The target is a eukaryotic phosphomannomutase, with this sequence: MTSRKSILYLFDVDGTLTKPRQVITEELKKFLLDDVKSKVTVGLVSGSDYAKIAEQMDGAEVAAKFDYVFCENGVVYYRNGKLISSESILSHLGEKLLQRVINFSLGYMSKIELPAKRGNFVEFRSSMINICPVGRSCSQAERDEFVKYDSIHSIRQKFVDSLKTEFEGSGLTFALGGQISVDVFPTGWDKTYCLNHVADQHFEQIHFFGDKTMAGGNDYEIYNDPRTVGHKVTSPDDTKEQVVRSLNIQ

The starting binder is a nanobody, with this sequence: EVQLVESGGGLVQPGGSLRLSCAASGFTLLFGRMSWVRQAPGKGLEWVATINVDSRDIDYVDSVKGRFTISRDNAKKSLYLQMNSLRAEDTAVYYCARYNRAKGEVYYRGQGTLVTVSS

The predicted pose of the binder on its target:
């Protein structure tokens, strides 16, 4: 039997340990912290910030009991409630490249015609840039119309393709974001980023449990990373079932 | 050291069947997620099928769906590909591999086994 310290179990939060946008059940919380953690090292990895992760985990004190808490895919990293490291796209990419991306995107969007264009086309975040052709200030009705229009005309996919061509070799990744936007971030700042933080621990096995493992999903890269044994789950109950099975073959 | 050895290739007529096998050896605690990839003459590598450790997550390239079946036997550390209704375009060297679909990268593979579909 492999020792507890040599195995890491990483869990996505939303949809994996919780129902979408809900709080973890008392049963699953106890299972993870009382049973699983006694057998293996346990960590959380999410695209969300620490406050959101703590909320879904039923409090900051509960989140702090996990051996690793990887926020924003690991770009912001906590242990035992303490911030260990943090990074930003500004410090990583520099102002010059960021302005090139923003200027290209604004120019591109100025030349396309949509059913509506409103405001807030570029949202600058610490770990990525969200670019929204219809504008994030649009109404729900305008959002729904853009989704329909995009499904027919591939507005966002054409935009992504154009960005990939323009910035080839610049170390950037472009992906569809939500229903109405495109996300821009440094290559490797998906959930596999968190694996960099544990490389020096030399885990014999790293298991990942997530629900959005298909191409375009937030778990796709880490699920397919050969450093992990990926587990596709459909619900928090399924996560528990698969963890039990995985622990039994250890 | 992980070693992968493919077998079961050969010459078969269109519409025929072949079963490919892959034996894994070496010091591993977990025979993880595995794939079949192929390389047609003069072409690059093409991903064919993937199966996870417990056989609950299986996927195929569209061109082989309904014709090919990937399976595994973890006790024997073996991976299989049952190929039915073979077509000329299936002609390739088939490799058993640890493959990252997100990056299009092969981390380990064997020597391959040649499948020729020809009348």

The site centres on target residues 220 to 232, running from a helix bearing Tyr220, Tyr223 and Asn224, through a loop around Pro226, into a strand spanning Val229 to Lys232. Nanobody residues are numbered sequentially, not by an antibody scheme. All structures and binding effects here are computed, not measured. Each mutant is built on and compared with the best design so far, called the reference.

Is complex formation favoured or disfavoured by changing Arg56 to Asn in the binder's CDR2? It is predicted to be strongly favoured. Arginine forms a salt bridge with target Asp238 but sits near the like charge of target Arg245. Asparagine instead hydrogen-bonds to the backbone of target Lys232. Its neighbours also engage: binder Asn52 bonds to target Tyr223, while binder Val53 and Asp54 meet target His231. A shorter, uncharged side chain probably relieves repulsion and lets the loop settle. This mutant becomes the reference.

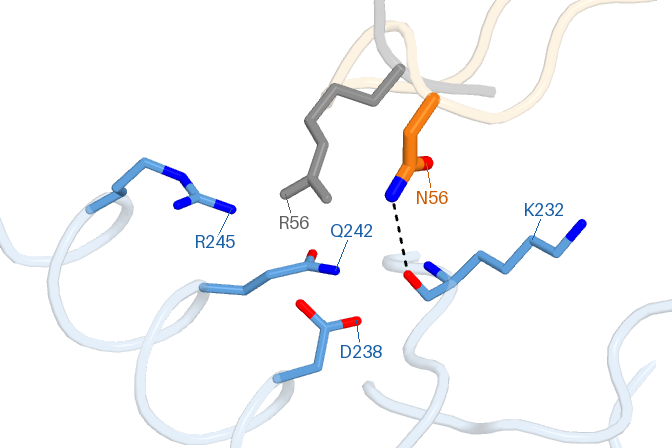
Arg56 to Asn, with the old side chain gray, the new one orange, and target Lys232, Asp238, Gln242 and Arg245 blue. In every panel, a dashed line is a polar contact in that particular model; the discussion ignores those that don't recur across predictions.

What happens when the binder carries Ala102 to Tyr in CDR3? Predicted binding stays about level. Both side chains rest against target Tyr220, so the large ring finds no new partner. Binder Arg98 gains a hydrogen bond to the backbone of target Asp225, while binder Asn100 loses touch with target Asn224. The reference is unchanged.

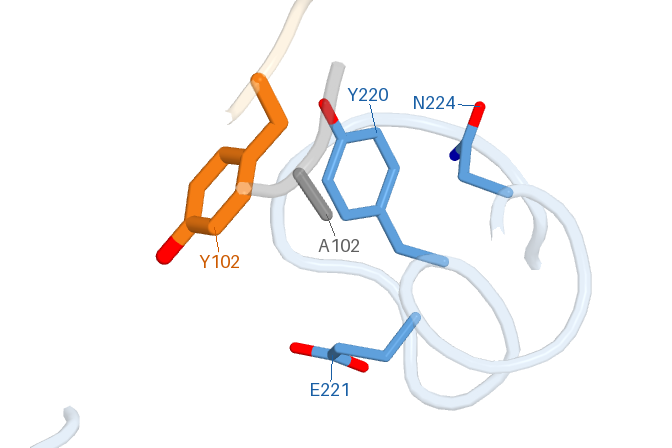
Ala102 to Tyr, beside target Tyr220, Glu221 and Asn224.

What consequence does Phe31 to Leu have in the binder's CDR1? Essentially none for modelled binding. Neither hydrophobic side chain holds a steady contact with the target, which may explain the indifference, although binder Arg98 loses its bond to the backbone of target Thr228. The reference keeps phenylalanine.

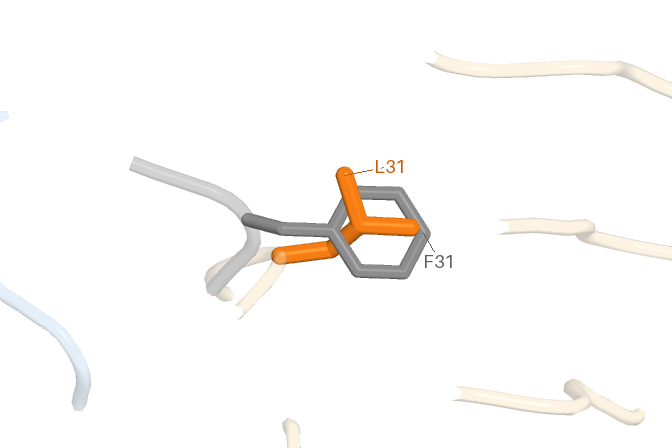
Phe31 to Leu, with no target residue near enough to show.

Suppose you need a binder at least as good as the reference. Does Leu30 to Ile, in CDR1, clear that bar? Yes, it is predicted to match it roughly. In the reference, leucine has no lasting contact, and its isomer only grazes target Val229, presumably burying too little surface to matter. The reference stands.

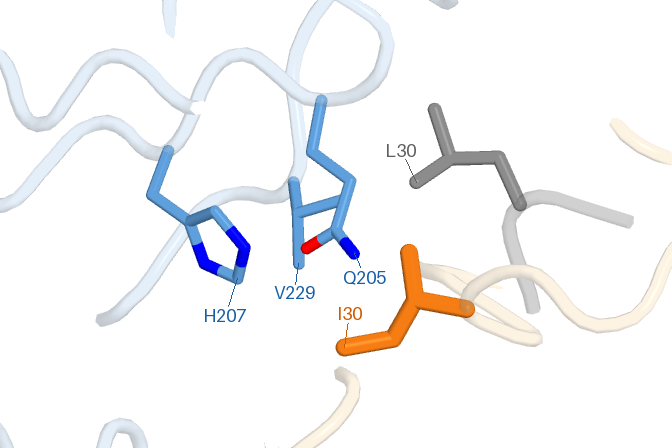
Leu30 to Ile near target Gln205, His207 and Val229, with the old binder overlaid on the new pose.

Does Ala102 to Val improve binding, or is it a liability? Neither; it is computed to be about neutral. Valine extends alanine's contact with target Tyr220 to Glu221 and Asn224. However, binder Arg98 lets go of target Pro226 and Thr228, and binder Asn100 of target Asn224. The gains and losses within CDR3 seem to cancel, and alanine stays.

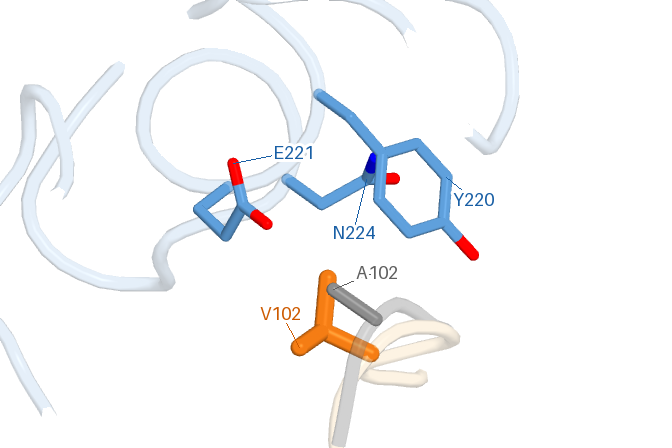
Ala102 to Val, beside target Tyr220, Glu221 and Asn224.

Is the complex favoured or disfavoured by combining Phe27 to Asn, Leu30 to Ile and Phe31 to Leu in CDR1? Favoured, according to the prediction. Binder position 30, previously unengaged, now hydrogen-bonds through its backbone to target Gln205. Positions 27 and 31 have no steady contact before or after. Since the new bond uses the main chain, a shift in how the loop lies is plausible. The mutations at 30 and 31 are each neutral alone, but Asn27 is not tested separately, so no single one earns the credit. All three are carried forward.

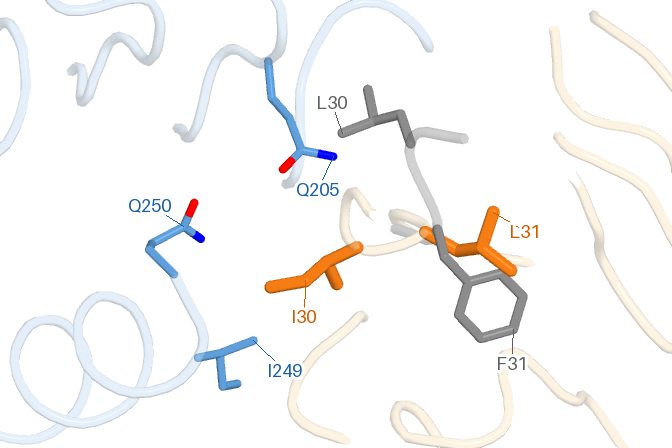
Leu30 to Ile and Phe31 to Leu near target Gln205, Ile249 and Gln250, with the old binder overlaid on the new pose.

What happens when CDR1 carries Arg33 to Asn? Binding is expected to improve. Arginine lies against target Tyr223 and hydrogen-bonds to target Asn224. Asparagine keeps the Asn224 bond and adds one to the backbone of Tyr223. Nearby, binder Leu31 reaches target Val229, binder Ala102 trades target Asn224 for Glu221, and binder Ile30 loses its bond to target Gln205. A compact, neutral amide may fit against this helix more easily than a long, charged side chain. This mutant becomes the reference.

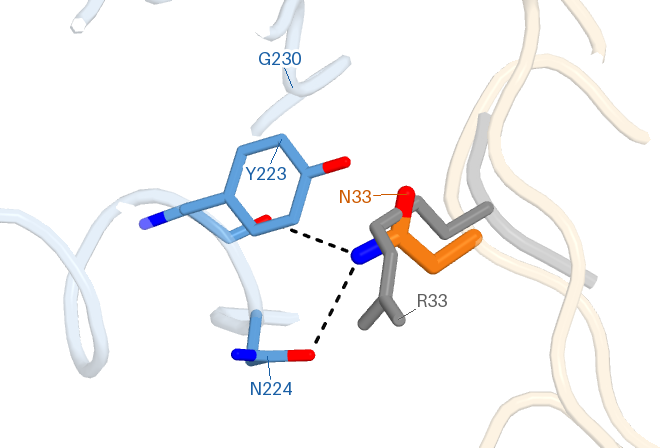
Arg33 to Asn, with target Tyr223, Asn224 and Gly230.

What does Tyr107 to Phe in CDR3 do to binding? Predicted binding is essentially unchanged. Either ring sits against target Pro226, suggesting that the hydroxyl contributes little to this nonpolar contact. Binder Leu29 picks up a contact with target Gln205, without evident benefit. Tyrosine is retained.

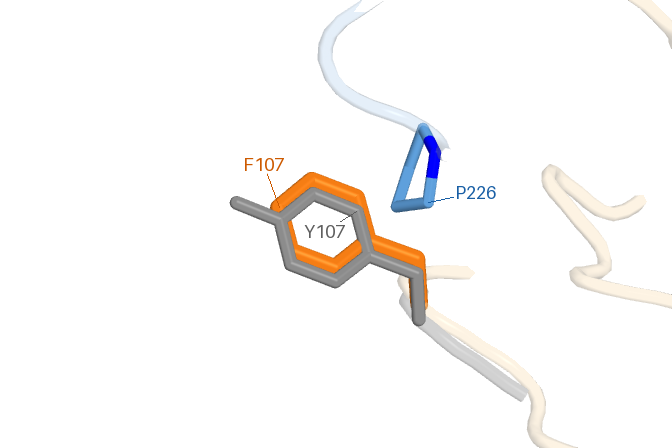
Tyr107 to Phe, beside target Pro226.

Is a mutant combining Asp54 to Leu and Asn56 to Leu in CDR2 with Arg101 to Tyr in CDR3 at least as good as the reference? No, its predicted binding falls short. The original residues hydrogen-bond to target His231, the Lys232 backbone and Tyr220, respectively, with Arg101 using its own backbone. All these bonds give way to packing: both leucines meet target Gln242 and Arg245, Leu54 also touches His231, and Tyr101 leans on Tyr220. Binder Asn52 switches from target Tyr223 to the Gly230 backbone, and binder Ala102 from target Glu221 to Asn224. Packing may repay the lost polar bonds poorly, but the blame cannot be assigned to one mutation. None is kept.

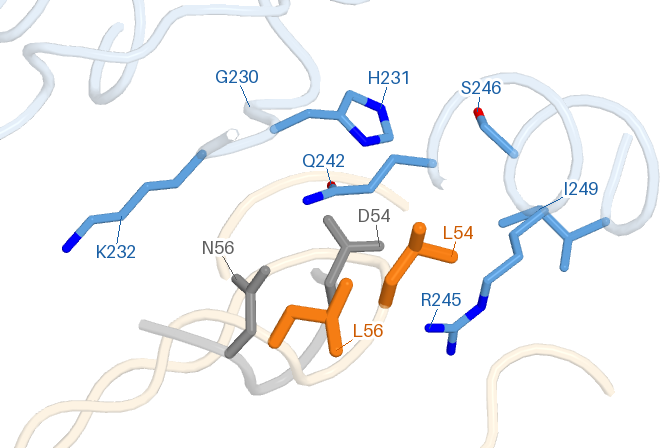
Asp54 to Leu and Asn56 to Leu, with target residues including His231, Lys232, Gln242 and Arg245.

Is Asn56 to Gly an improvement or a liability for the binder? It is a large predicted liability. Glycine loses the bond to the target's Lys232 backbone and makes no lasting contact in its place. The bonds from binder Asp54 to target His231 and from binder Arg98 to the target's Asp225 backbone also disappear. Having no side chain, glycine may both vacate the contact and loosen CDR2. Asparagine stays.

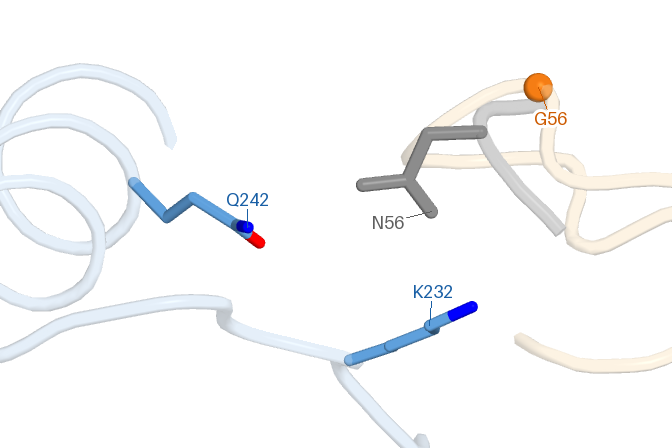
Asn56 to Gly, with target Lys232 and Gln242.

Does Asp54 to Glu in CDR2 favour or disfavour the complex? Neither; modelled formation is about the same. Glutamate preserves the hydrogen bond to target His231 and also lies against that residue. There appears to be room for a longer acid but little reward, so the reference keeps aspartate.

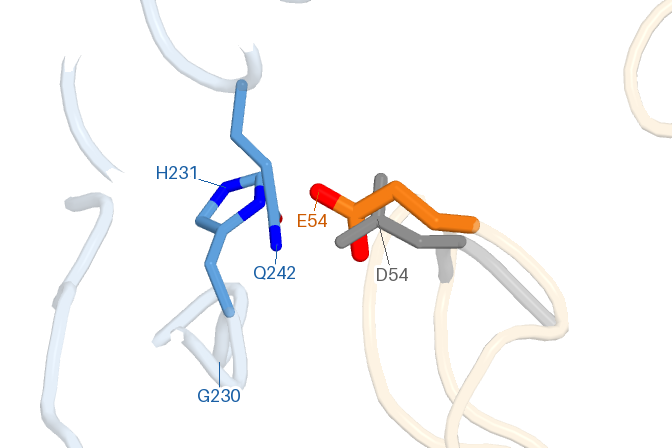
Asp54 to Glu, with target Gly230, His231 and Gln242.

What happens when CDR2 carries Asp57 to Val? Binding is predicted to deteriorate sharply. Aspartate hydrogen-bonds to target Tyr223 and nestles against both it and target Lys232. Valine retains only the Lys232 contact, and new packing between binder Asn33 and Tyr223 does not compensate. The likely cost is the hydrogen bond, which valine's side chain cannot make, perhaps along with a favourable negative charge near the lysine. The mutation is dropped.

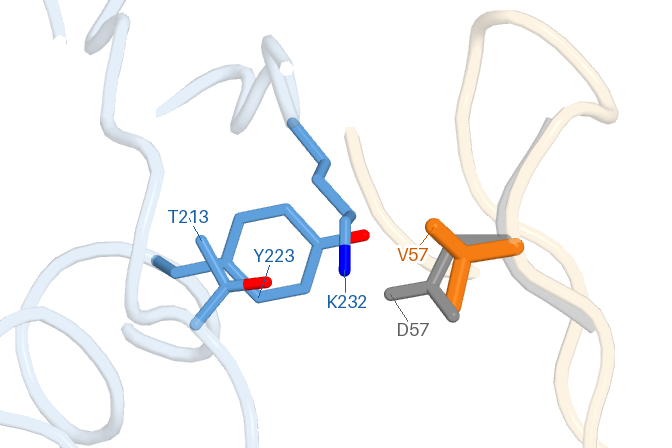
Asp57 to Val, with target Thr213, Tyr223 and Lys232.

What consequence does Asp54 to Asn have for the binder? Computed binding hardly changes. The amide bonds to target Gln242 in place of His231, while binder Asp57 loses its packing against target Tyr223. Position 54 apparently needs neither a negative charge nor one particular partner. The reference stands.

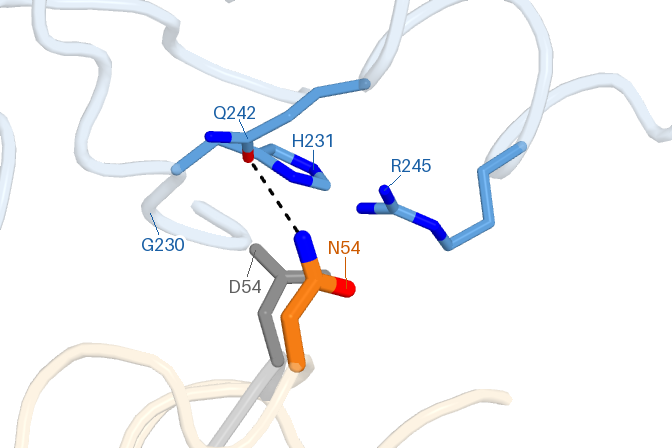
Asp54 to Asn, with target Gly230, His231, Gln242 and Arg245.

Does the Asn33 to Gln mutant clear the bar set by the reference? Yes, it about matches it in predicted binding. The longer amide keeps the bond to target Asn224 but loses the one to the target's Tyr223 backbone. That suggests asparagine's advantage over arginine owes more to shedding bulk or charge than to the backbone bond. Asparagine remains.

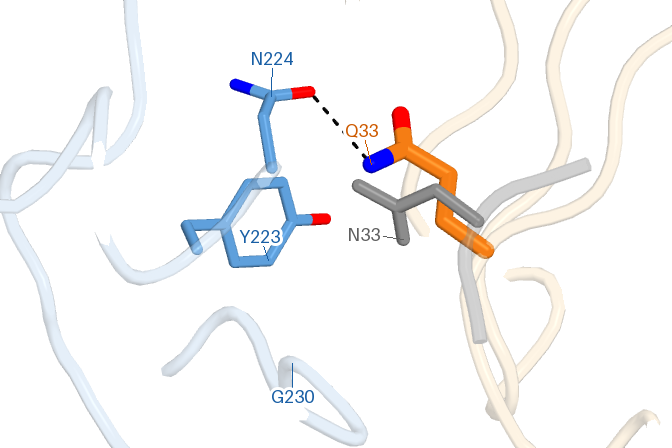
Asn33 to Gln, with target Tyr223, Asn224 and Gly230.

Do Val53 to Ala, Asp54 to Ser and Asn56 to Leu together help the binder, or are they a liability? Neither; the set is predicted to be roughly neutral. Where valine rests on target Val229 and His231, alanine only brushes Val229 and Gly230. Serine gives up the His231 bond and skims target Gln242 and Arg245, while leucine exchanges the Lys232 backbone bond for contact with Gln242. Binder Leu31 and Asp57 lose packing against target Val229 and Tyr223, respectively, and binder Asn52 gains a bond to the Gly230 backbone. The contacts do not readily explain why so much loss is tolerated. The reference is unchanged.

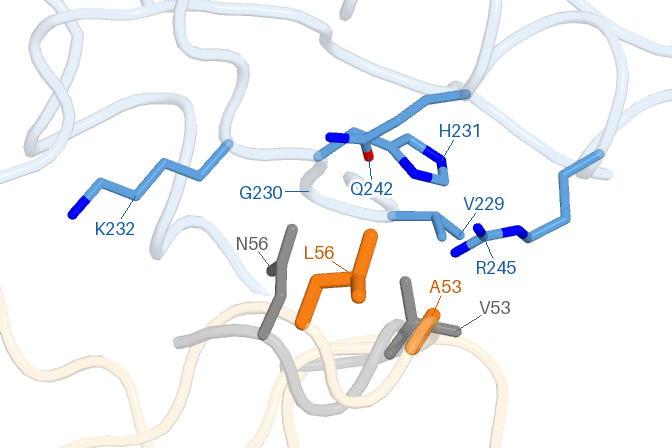
Val53 to Ala and Asn56 to Leu, with target Val229 through Lys232, Gln242 and Arg245.

Is complex formation favoured or disfavoured by Val53 to Lys in CDR2? It is predicted to be strongly disfavoured. Lysine touches and hydrogen-bonds to target His231 but abandons target Val229. Meanwhile, binder Asn52, Asp54 and Asn56 lose their respective bonds to target Tyr223, His231 and the Lys232 backbone. A long, charged side chain in place of a small hydrophobic one probably displaces the loop. Valine stays.

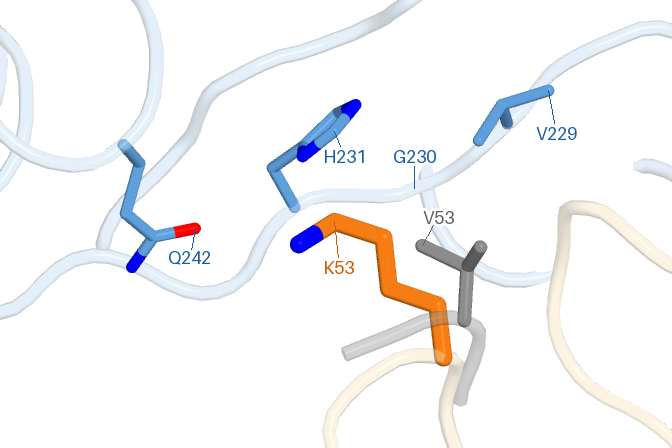
Val53 to Lys, with target Val229, Gly230, His231 and Gln242.

The best design overall carries Phe27 to Asn, Leu30 to Ile, Phe31 to Leu, Arg33 to Asn and Arg56 to Asn. It is predicted to bind far better than the start, with a confidently modelled interface.

Its sequence is: EVQLVESGGGLVQPGGSLRLSCAASGNTLILGNMSWVRQAPGKGLEWVATINVDSNDIDYVDSVKGRFTISRDNAKKSLYLQMNSLRAEDTAVYYCARYNRAKGEVYYRGQGTLVTVSS

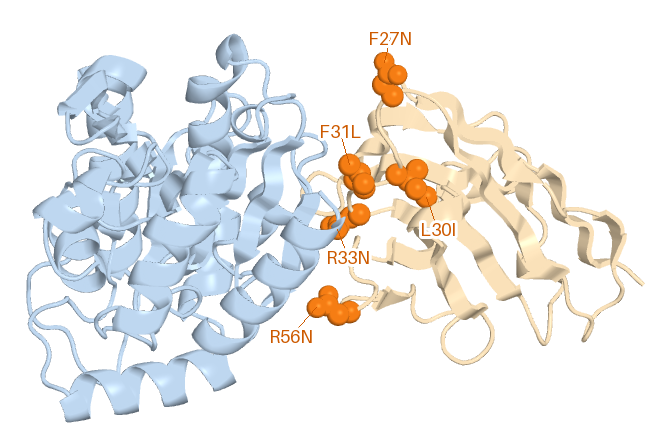
The final complex, with the target pale blue, the binder pale orange and the side chains that differ from the start as orange spheres.

Against this target, the predictions favour a CDR2 that fits closely against target Tyr223 and the strand from Val229 to Lys232. That means aspartate at binder position 57 to bond with Tyr223, a small hydrophobic residue such as valine at 53, and asparagine at 56 to reach the strand's backbone, although leucine there is tolerated in one combination. In CDR1, they favour a neutral amide at 33 facing target Asn224, along with Asn27, Ile30 and Leu31 as a group.

In CDR3, binder Arg98 bonds to the backbone of the target loop around Pro226, though it is never varied, and either tyrosine or phenylalanine at 107 covers that proline. Binder position 54 accepts an acid or an amide, and extra bulk at 102 brings no predicted gain. The choices the predictions advise against in the binder are arginine at 33 or 56, lysine at 53, glycine at 56, valine at 57, and the joint replacement of 54, 56 and 101 with more hydrophobic residues.